Engineer: The target is a YopX protein domain-containing protein from Bacillales.

Target sequence: MIRKGRFALWSDREFELVSYQRQYYLQSDDSLDLKNDFQKMNGNGKIFVKQVSLKDLEDAYEIIPFAMIEGYRFAVEGFNEKSGKVTLVTNNPFVKEKMDVRPYGKFEYIVELPLGEIEVEEDRVPILGFEGLYP

Starting binder sequence: GAEEELEEMIEIIRELLEESGGDPEDVRIDLEQLEEMAEEIFENTDDPDEAEDLYSALYRFLLDIRAWLAAQ

Structure prediction before any mutation:
């Protein structure tokens, strides 16, 4: 499984860190966390959330899975299990001069490759506002 | 602070695009898009949901450019 998204360490456990309506929440799929002041999320009986501020967290980071393709760094945007292909995205505009990529949005260039042709690595990226934001 | 870090990241990207040696029309378009991204960051620095998404996108942009420079 490819790890992707924002995470936080709280009470020696890692949780997904999500934001909604300008607030941060830890997200859990474990009903035992109701004992840790998590609440069931409306409309979904399997998800539990706890509102936090960044100062309550032991650690916080974003995981960006990536691959190096022909010297260019591409983030893994998603995986299609039916086709076996990974969608790879780079913000590097110089890639369009050397590779056959599709523009997708502002500074987003994509290519799709079989998972078996790439090596997925992970970068840790700081969370804005966590511990002063001076990586 | 955070605003200063974001401004520094934007300036580094701007310099790299200006000095790229790429096609002048492509560089001009890239610089216009970067300025639009910078304006969105400035307008949204007090909304943590939008500011964090823009910060993450800008940081990924820097990682992609720095990886490419290391491979030159």
């Amino acid at each position: 499984m490819i790890r992707k998204g924002r995470f936080a360490l709280w009470s020696d456990r890692e949780f997904e860190l999500v934001s909604y309506q300008r607030q941060y929440y830890l997200q859990s799929d474990d009903s035992l966390d109701l004992k840790n002041d998590f609440q069931k999320m409306n409309g979904n009986g399997k998800i539990f959330v706890k509102q936090v501020s960044l100062k309550d967290l032991e650690d916080a980071y974003e995981i960006i899975p990536f691959a190096m393709i022909e010297g260019y760094r591409f983030a893994v945007e998603g995986f299609n299990e039916k086709s076996g292909k990974v969608t790879l995205v780079t913000n590097n505009p110089f890639v369009k001069e050397k590779m056959d990529v599709r523009p997708y949005g502002k500074f987003e260039y994509i290519v799709e490759l079989p998972l078996g042709e790439i090596e997925v690595e992970e970068d840790r990226v700081p969370i804005l506002g966590f511990e002063g934001l001076y990586p | 602070g955070a605003e200063e870090e974001l401004e520094e990241m934007i300036e580094i990207i701007r310099e790299l695009l200006e000095e790229s040696g790429g096609d002048p029309e492509d560089v001009r378009i890239d610089l216009e898009q970067l300025e639009e991204m910078a304006e969105e960051i400035f307008e949204n620095t007090d909304d943590p949901d939008e500011a964090e998404d823009l910060y993450s996108a800008l940081y990924r942009f820097l990682l992609d450019i720095r990886a490419w420079l290391a491979a030159q």

Analyst: None of these binders has been made or assayed, so every structure and binding effect here is a prediction.

Engineer: The first candidate is Y55M, in binder helix 3, where the tyrosine rests against target L128. What happens?

Analyst: The modelled interface deteriorates sharply, and the binder cannot be placed reliably. A flexible methionine may be a poor substitute for a flat ring here.

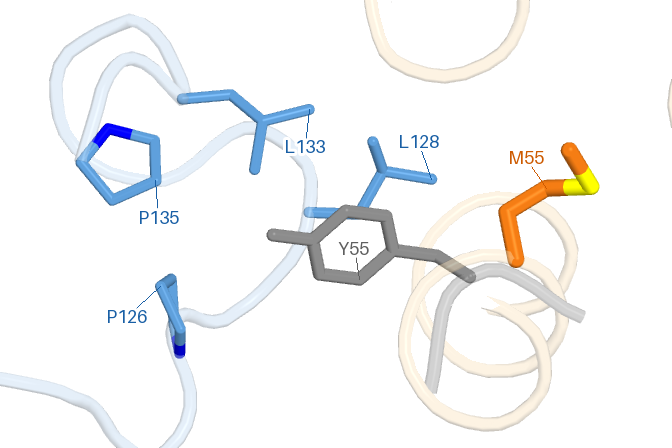
Y55M is laid onto the parent's pose near target P126 and L128, with the old side chain gray, the new one orange and target residues blue. Dashes in these pictures mark polar contacts in a single prediction; a bond that most other predictions lack is treated as absent in the text.

Engineer: What about A57G? That helix 3 alanine only grazes target N91.

Analyst: It is predicted to be strongly deleterious, with no dependable pose. So slight a contact hardly explains that, but glycine may loosen the helix.

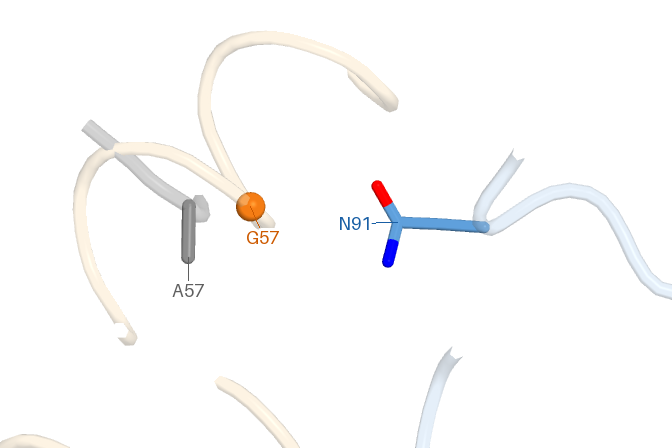
A57G is shown beside target N91.

Engineer: Next come L16F and I65R together. L16 in helix 1 has no steady target contact, while I65 in helix 3 lies against target N92 and F94.

Analyst: Predicted binding falls steeply, and the docking becomes uncertain. A charged arginine may suit the surface around F94 poorly, though L16F could also be responsible.

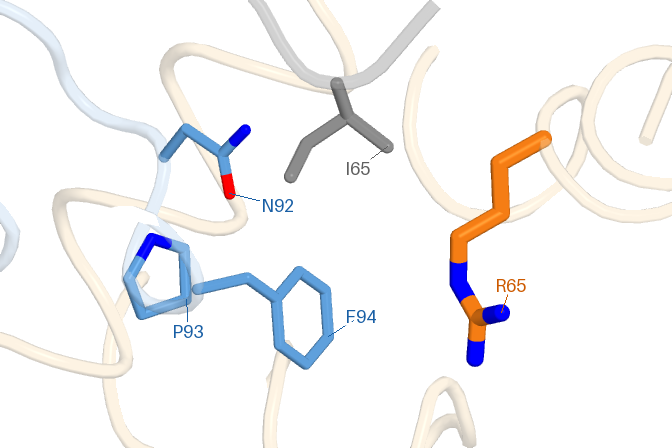
I65R is overlaid on the parent's pose near target N92, P93 and F94.

Engineer: And D64I? This helix 3 aspartate forms a salt bridge with target R73 and hydrogen bonds to T90 and the N91 backbone.

Analyst: The modelled interface deteriorates severely, leaving no trustworthy pose. The likely reason is that isoleucine's side chain offers neither charge nor hydrogen bonding.

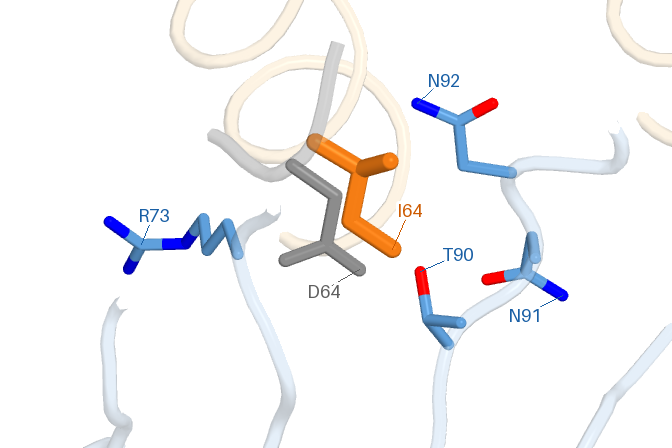
D64I is shown with target R73, T90, N91 and N92.

Engineer: Suppose that aspartate becomes proline, D64P, alongside D47N. Binder D47 sits in a loop, touching target R22 and pairing with its charge.

Analyst: The pair is predicted to diminish binding, and the binder's placement is unclear. Both swaps remove a charge facing an arginine, and proline may distort the helix, but their effects cannot be separated.

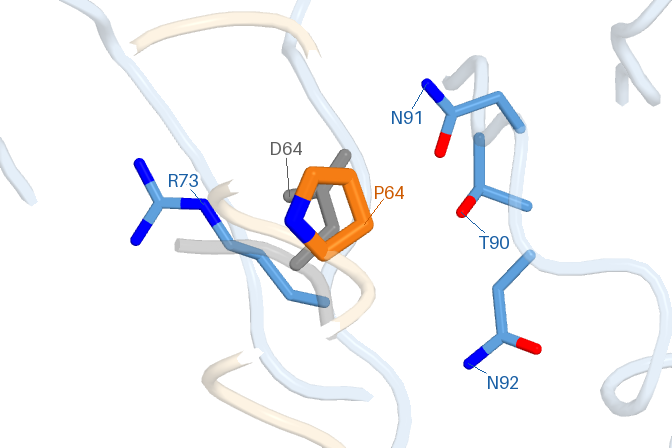
D64P is shown with target R73, T90, N91 and N92.

Engineer: How does A51V fare? The alanine, in helix 3, just brushes target L128.

Analyst: It is predicted to be deleterious. No clear pose emerges; perhaps branched valine crowds this spot or suits the helix less well.

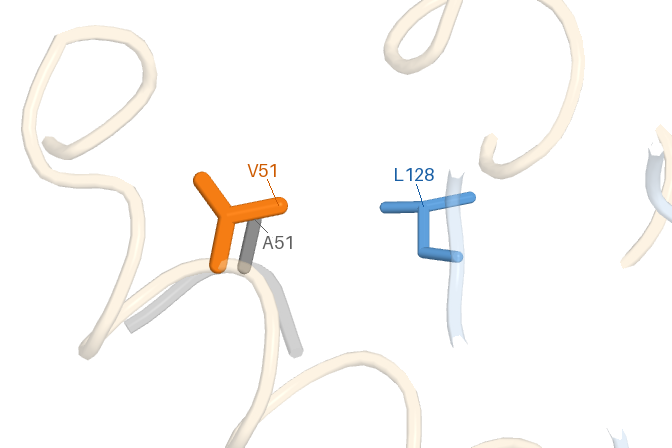
A51V appears next to target L128.

Engineer: Take D53E, at the helix 3 aspartate that forms a salt bridge with target R6.

Analyst: The modelled interface deteriorates, with no reliable docking. Since the charge is unchanged, side-chain length may matter here.

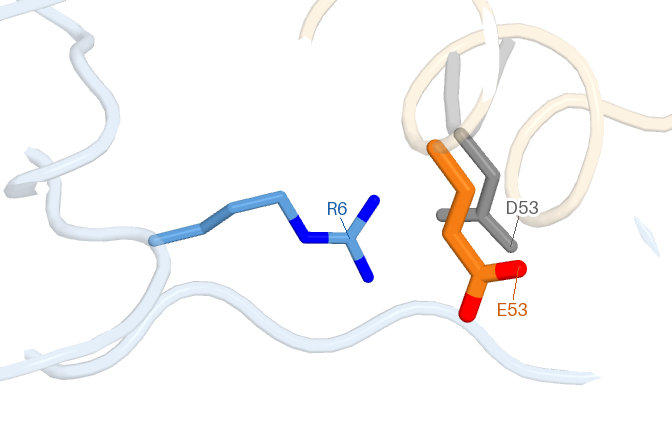
D53E is drawn with target R6.

Engineer: In helix 2, L34 leans on target F107. What does L34V do?

Analyst: It is predicted to diminish binding and leaves the pose in doubt. The shorter valine may lose packing against the target or within the binder.

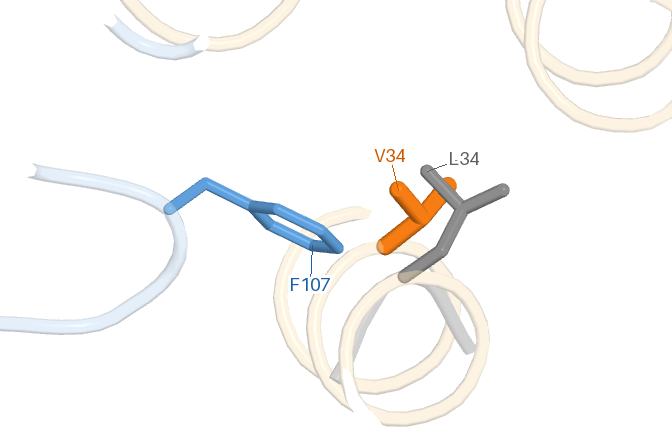
L34V is laid onto the parent's pose beside target F107.

Engineer: Now R14I with E52Q, still on the starting sequence. R14 in helix 1 has no steady target contact. E52 in helix 3 touches target R6, I127 and L128, hydrogen bonds to the L128 backbone, and lies near E62.

Analyst: The modelled interface improves, and this candidate becomes the parent. Q52 hydrogen bonds to target E62 and the P126 and L128 backbone, and still touches I127, while I14 has no steady contact. The pose shifts: binder P48 meets target Y24, binder D49 pairs with R6, and binder Y55 reaches V125. Binder S20 leaves target F94, and binder D30 leaves P93 and F107. Relieving repulsion from E62 is a plausible cause, though neither swap is seen alone.

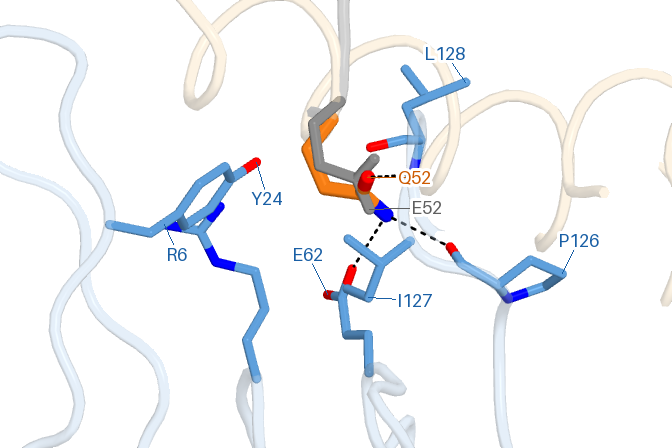
E52Q is shown among target R6, E62, P126, I127 and L128.

Engineer: What if that glutamine, bonded to target E62 and the nearby backbone, is swapped as Q52R?

Analyst: That is predicted to be strongly deleterious, and the binder has no convincing placement. Arginine complements E62 in charge, but it may be too long for a site where glutamine fits.

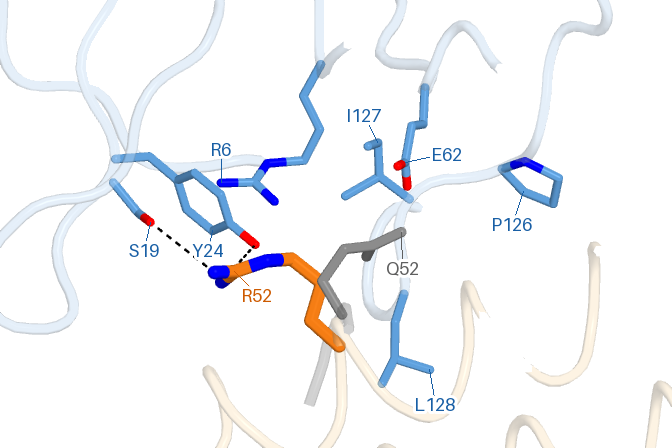
Q52R is shown among target R6, E62, P126, I127 and L128.

Engineer: Consider Y55H. In this parent, the tyrosine lies against target V125, P126 and L128.

Analyst: The swap is predicted to be beneficial and is carried forward. H55 keeps the P126 and L128 contacts. Elsewhere, binder E7 meets target F107, and binder D46 loses a backbone hydrogen bond with target R22. Given the methionine result on the earlier parent, this site may prefer a ring, with a compact one fitting better.

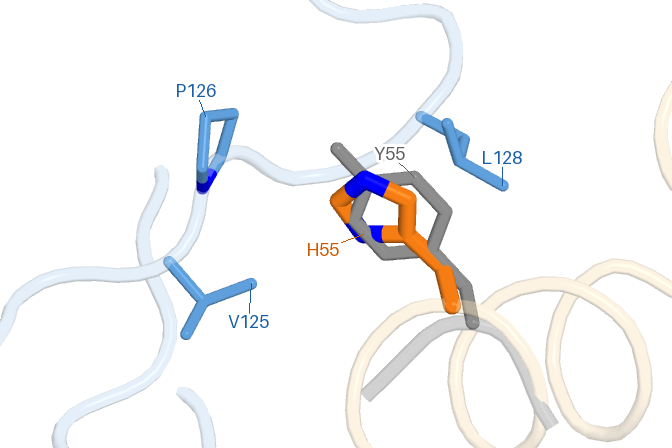
Y55H appears with target V125, P126 and L128.

Engineer: The next candidate combines D49W and R60Y in helix 3. D49 has a salt bridge to target R6 and a hydrogen bond to S19. R60 touches target A75 and pairs with E77 and E108.

Analyst: The modelled interface deteriorates greatly. W49 lies against target R6, L17, V18, S19 and Y24, and Y60 against target I64 and A75. Binder E7 and P48 lose their contacts with target F107 and R22, respectively. The added packing apparently cannot repay the lost polar bonds, although either swap could dominate.

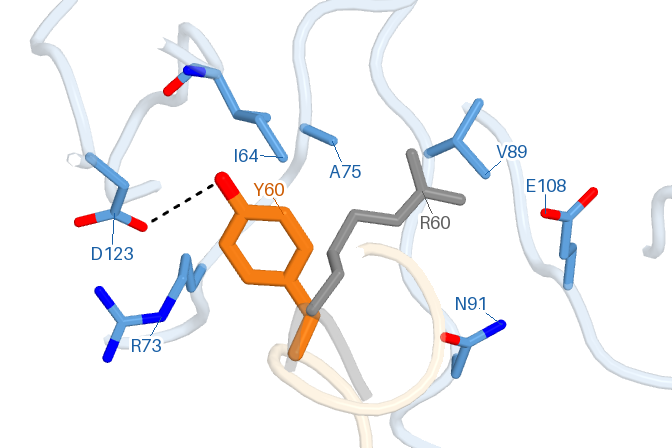
R60Y is drawn with target residues including I64, A75 and E108.

Engineer: And D49N with I65T? D49 has those same bonds to target R6 and S19, and I65 rests on target N92.

Analyst: Together they are predicted to diminish binding sharply, with no settled pose. Losing the charge opposite R6 could be the cause, as could the smaller, more polar threonine.

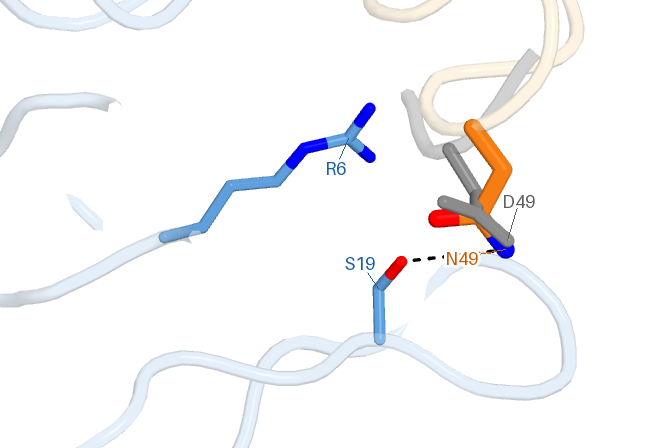
D49N is shown with target R6 and S19.

Engineer: F61Y adds a hydroxyl to the helix 3 ring that sits against target N91. What follows?

Analyst: The modelled interface deteriorates badly. Y61 still touches N91, but the pose shifts: binder E7, I10 and E11 leave target F107, while binder A2, E5 and L6 meet target L128. The hydroxyl may be hard to accommodate in the parent's arrangement.

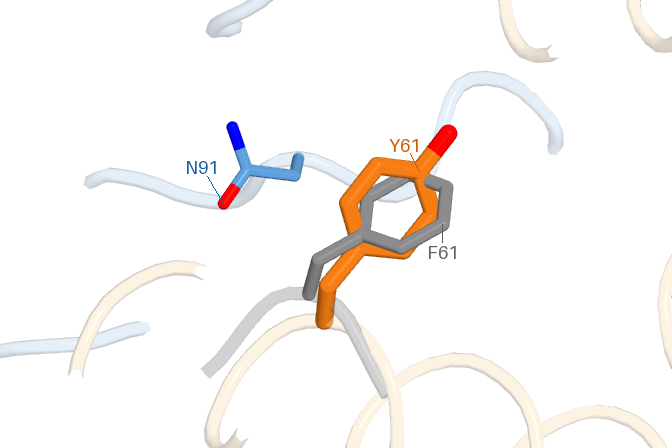
F61Y appears beside target N91.

Engineer: What about L17G, where the helix 1 leucine contacts target F94?

Analyst: It is predicted to be highly deleterious. G17 scarcely reaches F94, although binder Y59 gains contact with target P135. Glycine probably costs both hydrophobic packing and helix stability.

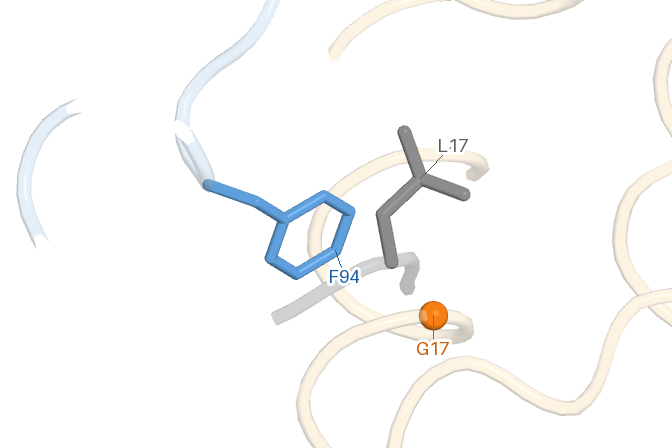
L17G is drawn next to target F94.

Engineer: In helix 2, F42 has no steady contact with the target. How does F42I fare?

Analyst: It is predicted to boost binding, and it joins the parent. I42 rests against target Y134. That new hydrophobic contact may help, as might altered packing within the binder.

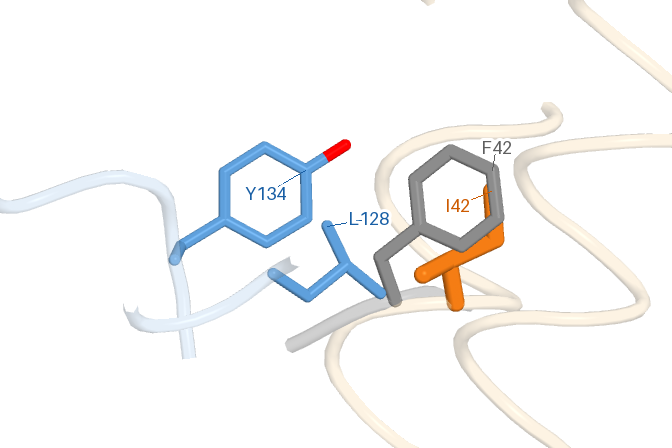
F42I is shown with target L128 and Y134.

Engineer: Then D64L. Here the aspartate pairs with target R73, touches N91, and hydrogen bonds to its side chain and backbone.

Analyst: Predicted binding drops steeply, and no credible pose remains. As with isoleucine, a hydrocarbon side chain seems unable to replace this polar network.

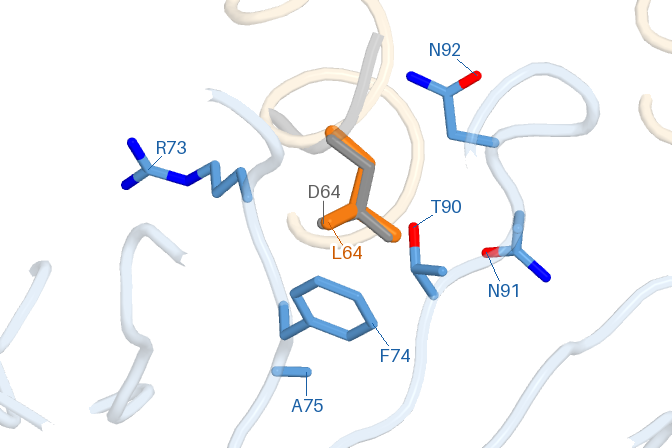
D64L appears among target R73, T90, N91 and N92.

Engineer: How about L63Y? This helix 3 leucine lies against target R73 and D123.

Analyst: It is predicted to be neutral, so the parent keeps leucine. Y63 touches R73 but not D123, and binder H55 gains contact with target V125. These small changes may offset each other.

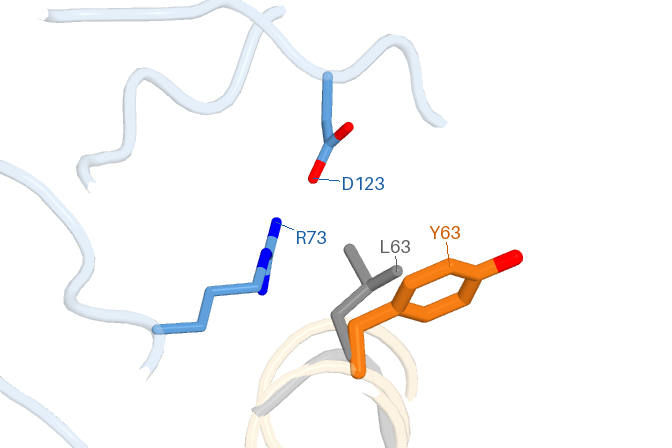
L63Y is drawn with target R73 and D123.

Engineer: And Y59Q, at the helix 3 tyrosine resting on target V125 and P126?

Analyst: The modelled interface improves, and the swap is kept. Q59 retains only the V125 contact. Binder I42 and Q52 gain packing against target L128, and binder D47 gains a salt bridge with target R22. Meanwhile binder P48 leaves R22, and binder D49 and Q52 lose their contacts with target R6. These mixed changes do not clearly explain the gain.

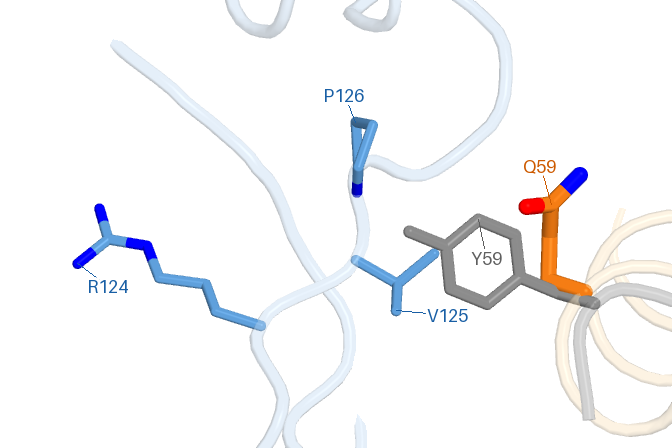
Y59Q is shown with target R124, V125 and P126.

Engineer: Which candidate ranks best overall?

Analyst: The one carrying R14I, F42I, E52Q, Y55H and Y59Q. Its interface is modelled with confidence, and it is predicted to be far better than the start.

Final binder sequence: GAEEELEEMIEIIIELLEESGGDPEDVRIDLEQLEEMAEEIIENTDDPDEAQDLHSALQRFLLDIRAWLAAQ

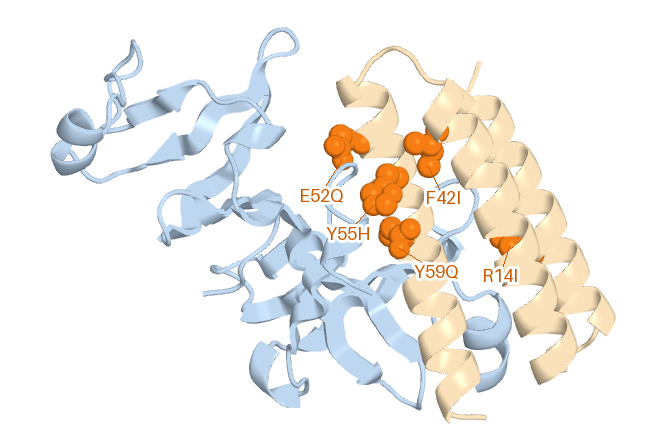
The final complex shows the target in pale blue and the binder in pale orange, with side chains that differ from the start as orange spheres.

Engineer: So what does this target want from a binder?

Analyst: The predictions favor well-fitted polar side chains along helix 3. The clearest case is binder D64, facing target R73 and N91, where both hydrophobic swaps are heavily penalized. Position 53 prefers aspartate to glutamate opposite target R6. Neutral Q52 suits the stretch around target I127 and L128, though its benefit is seen only together with I14. In the final model, binder S56 and R60 also engage target E62, and binder D47 and D49 meet target R22 and S19.

Packing surrounds those bonds. On one side, the predictions favor a compact ring at binder 55 against target P126 to L128, isoleucine at 42 against L128, and glutamine at 59 beside V125. On the other, binder I10, I14, L17 and W68 cover the target patch of P93, F94 and F107, with binder F61 and I65 against target N91 and N92. Binder glutamates 7, 11 and 18 pair with target K106 or K96, although no swap probes them.

The predictions argue against glycine at binder 17 or 57, valine at 34 or 51, arginine at 52, methionine at 55 and tyrosine at 61. They also suggest keeping binder D49, R60 and I65, though that evidence comes only from paired swaps.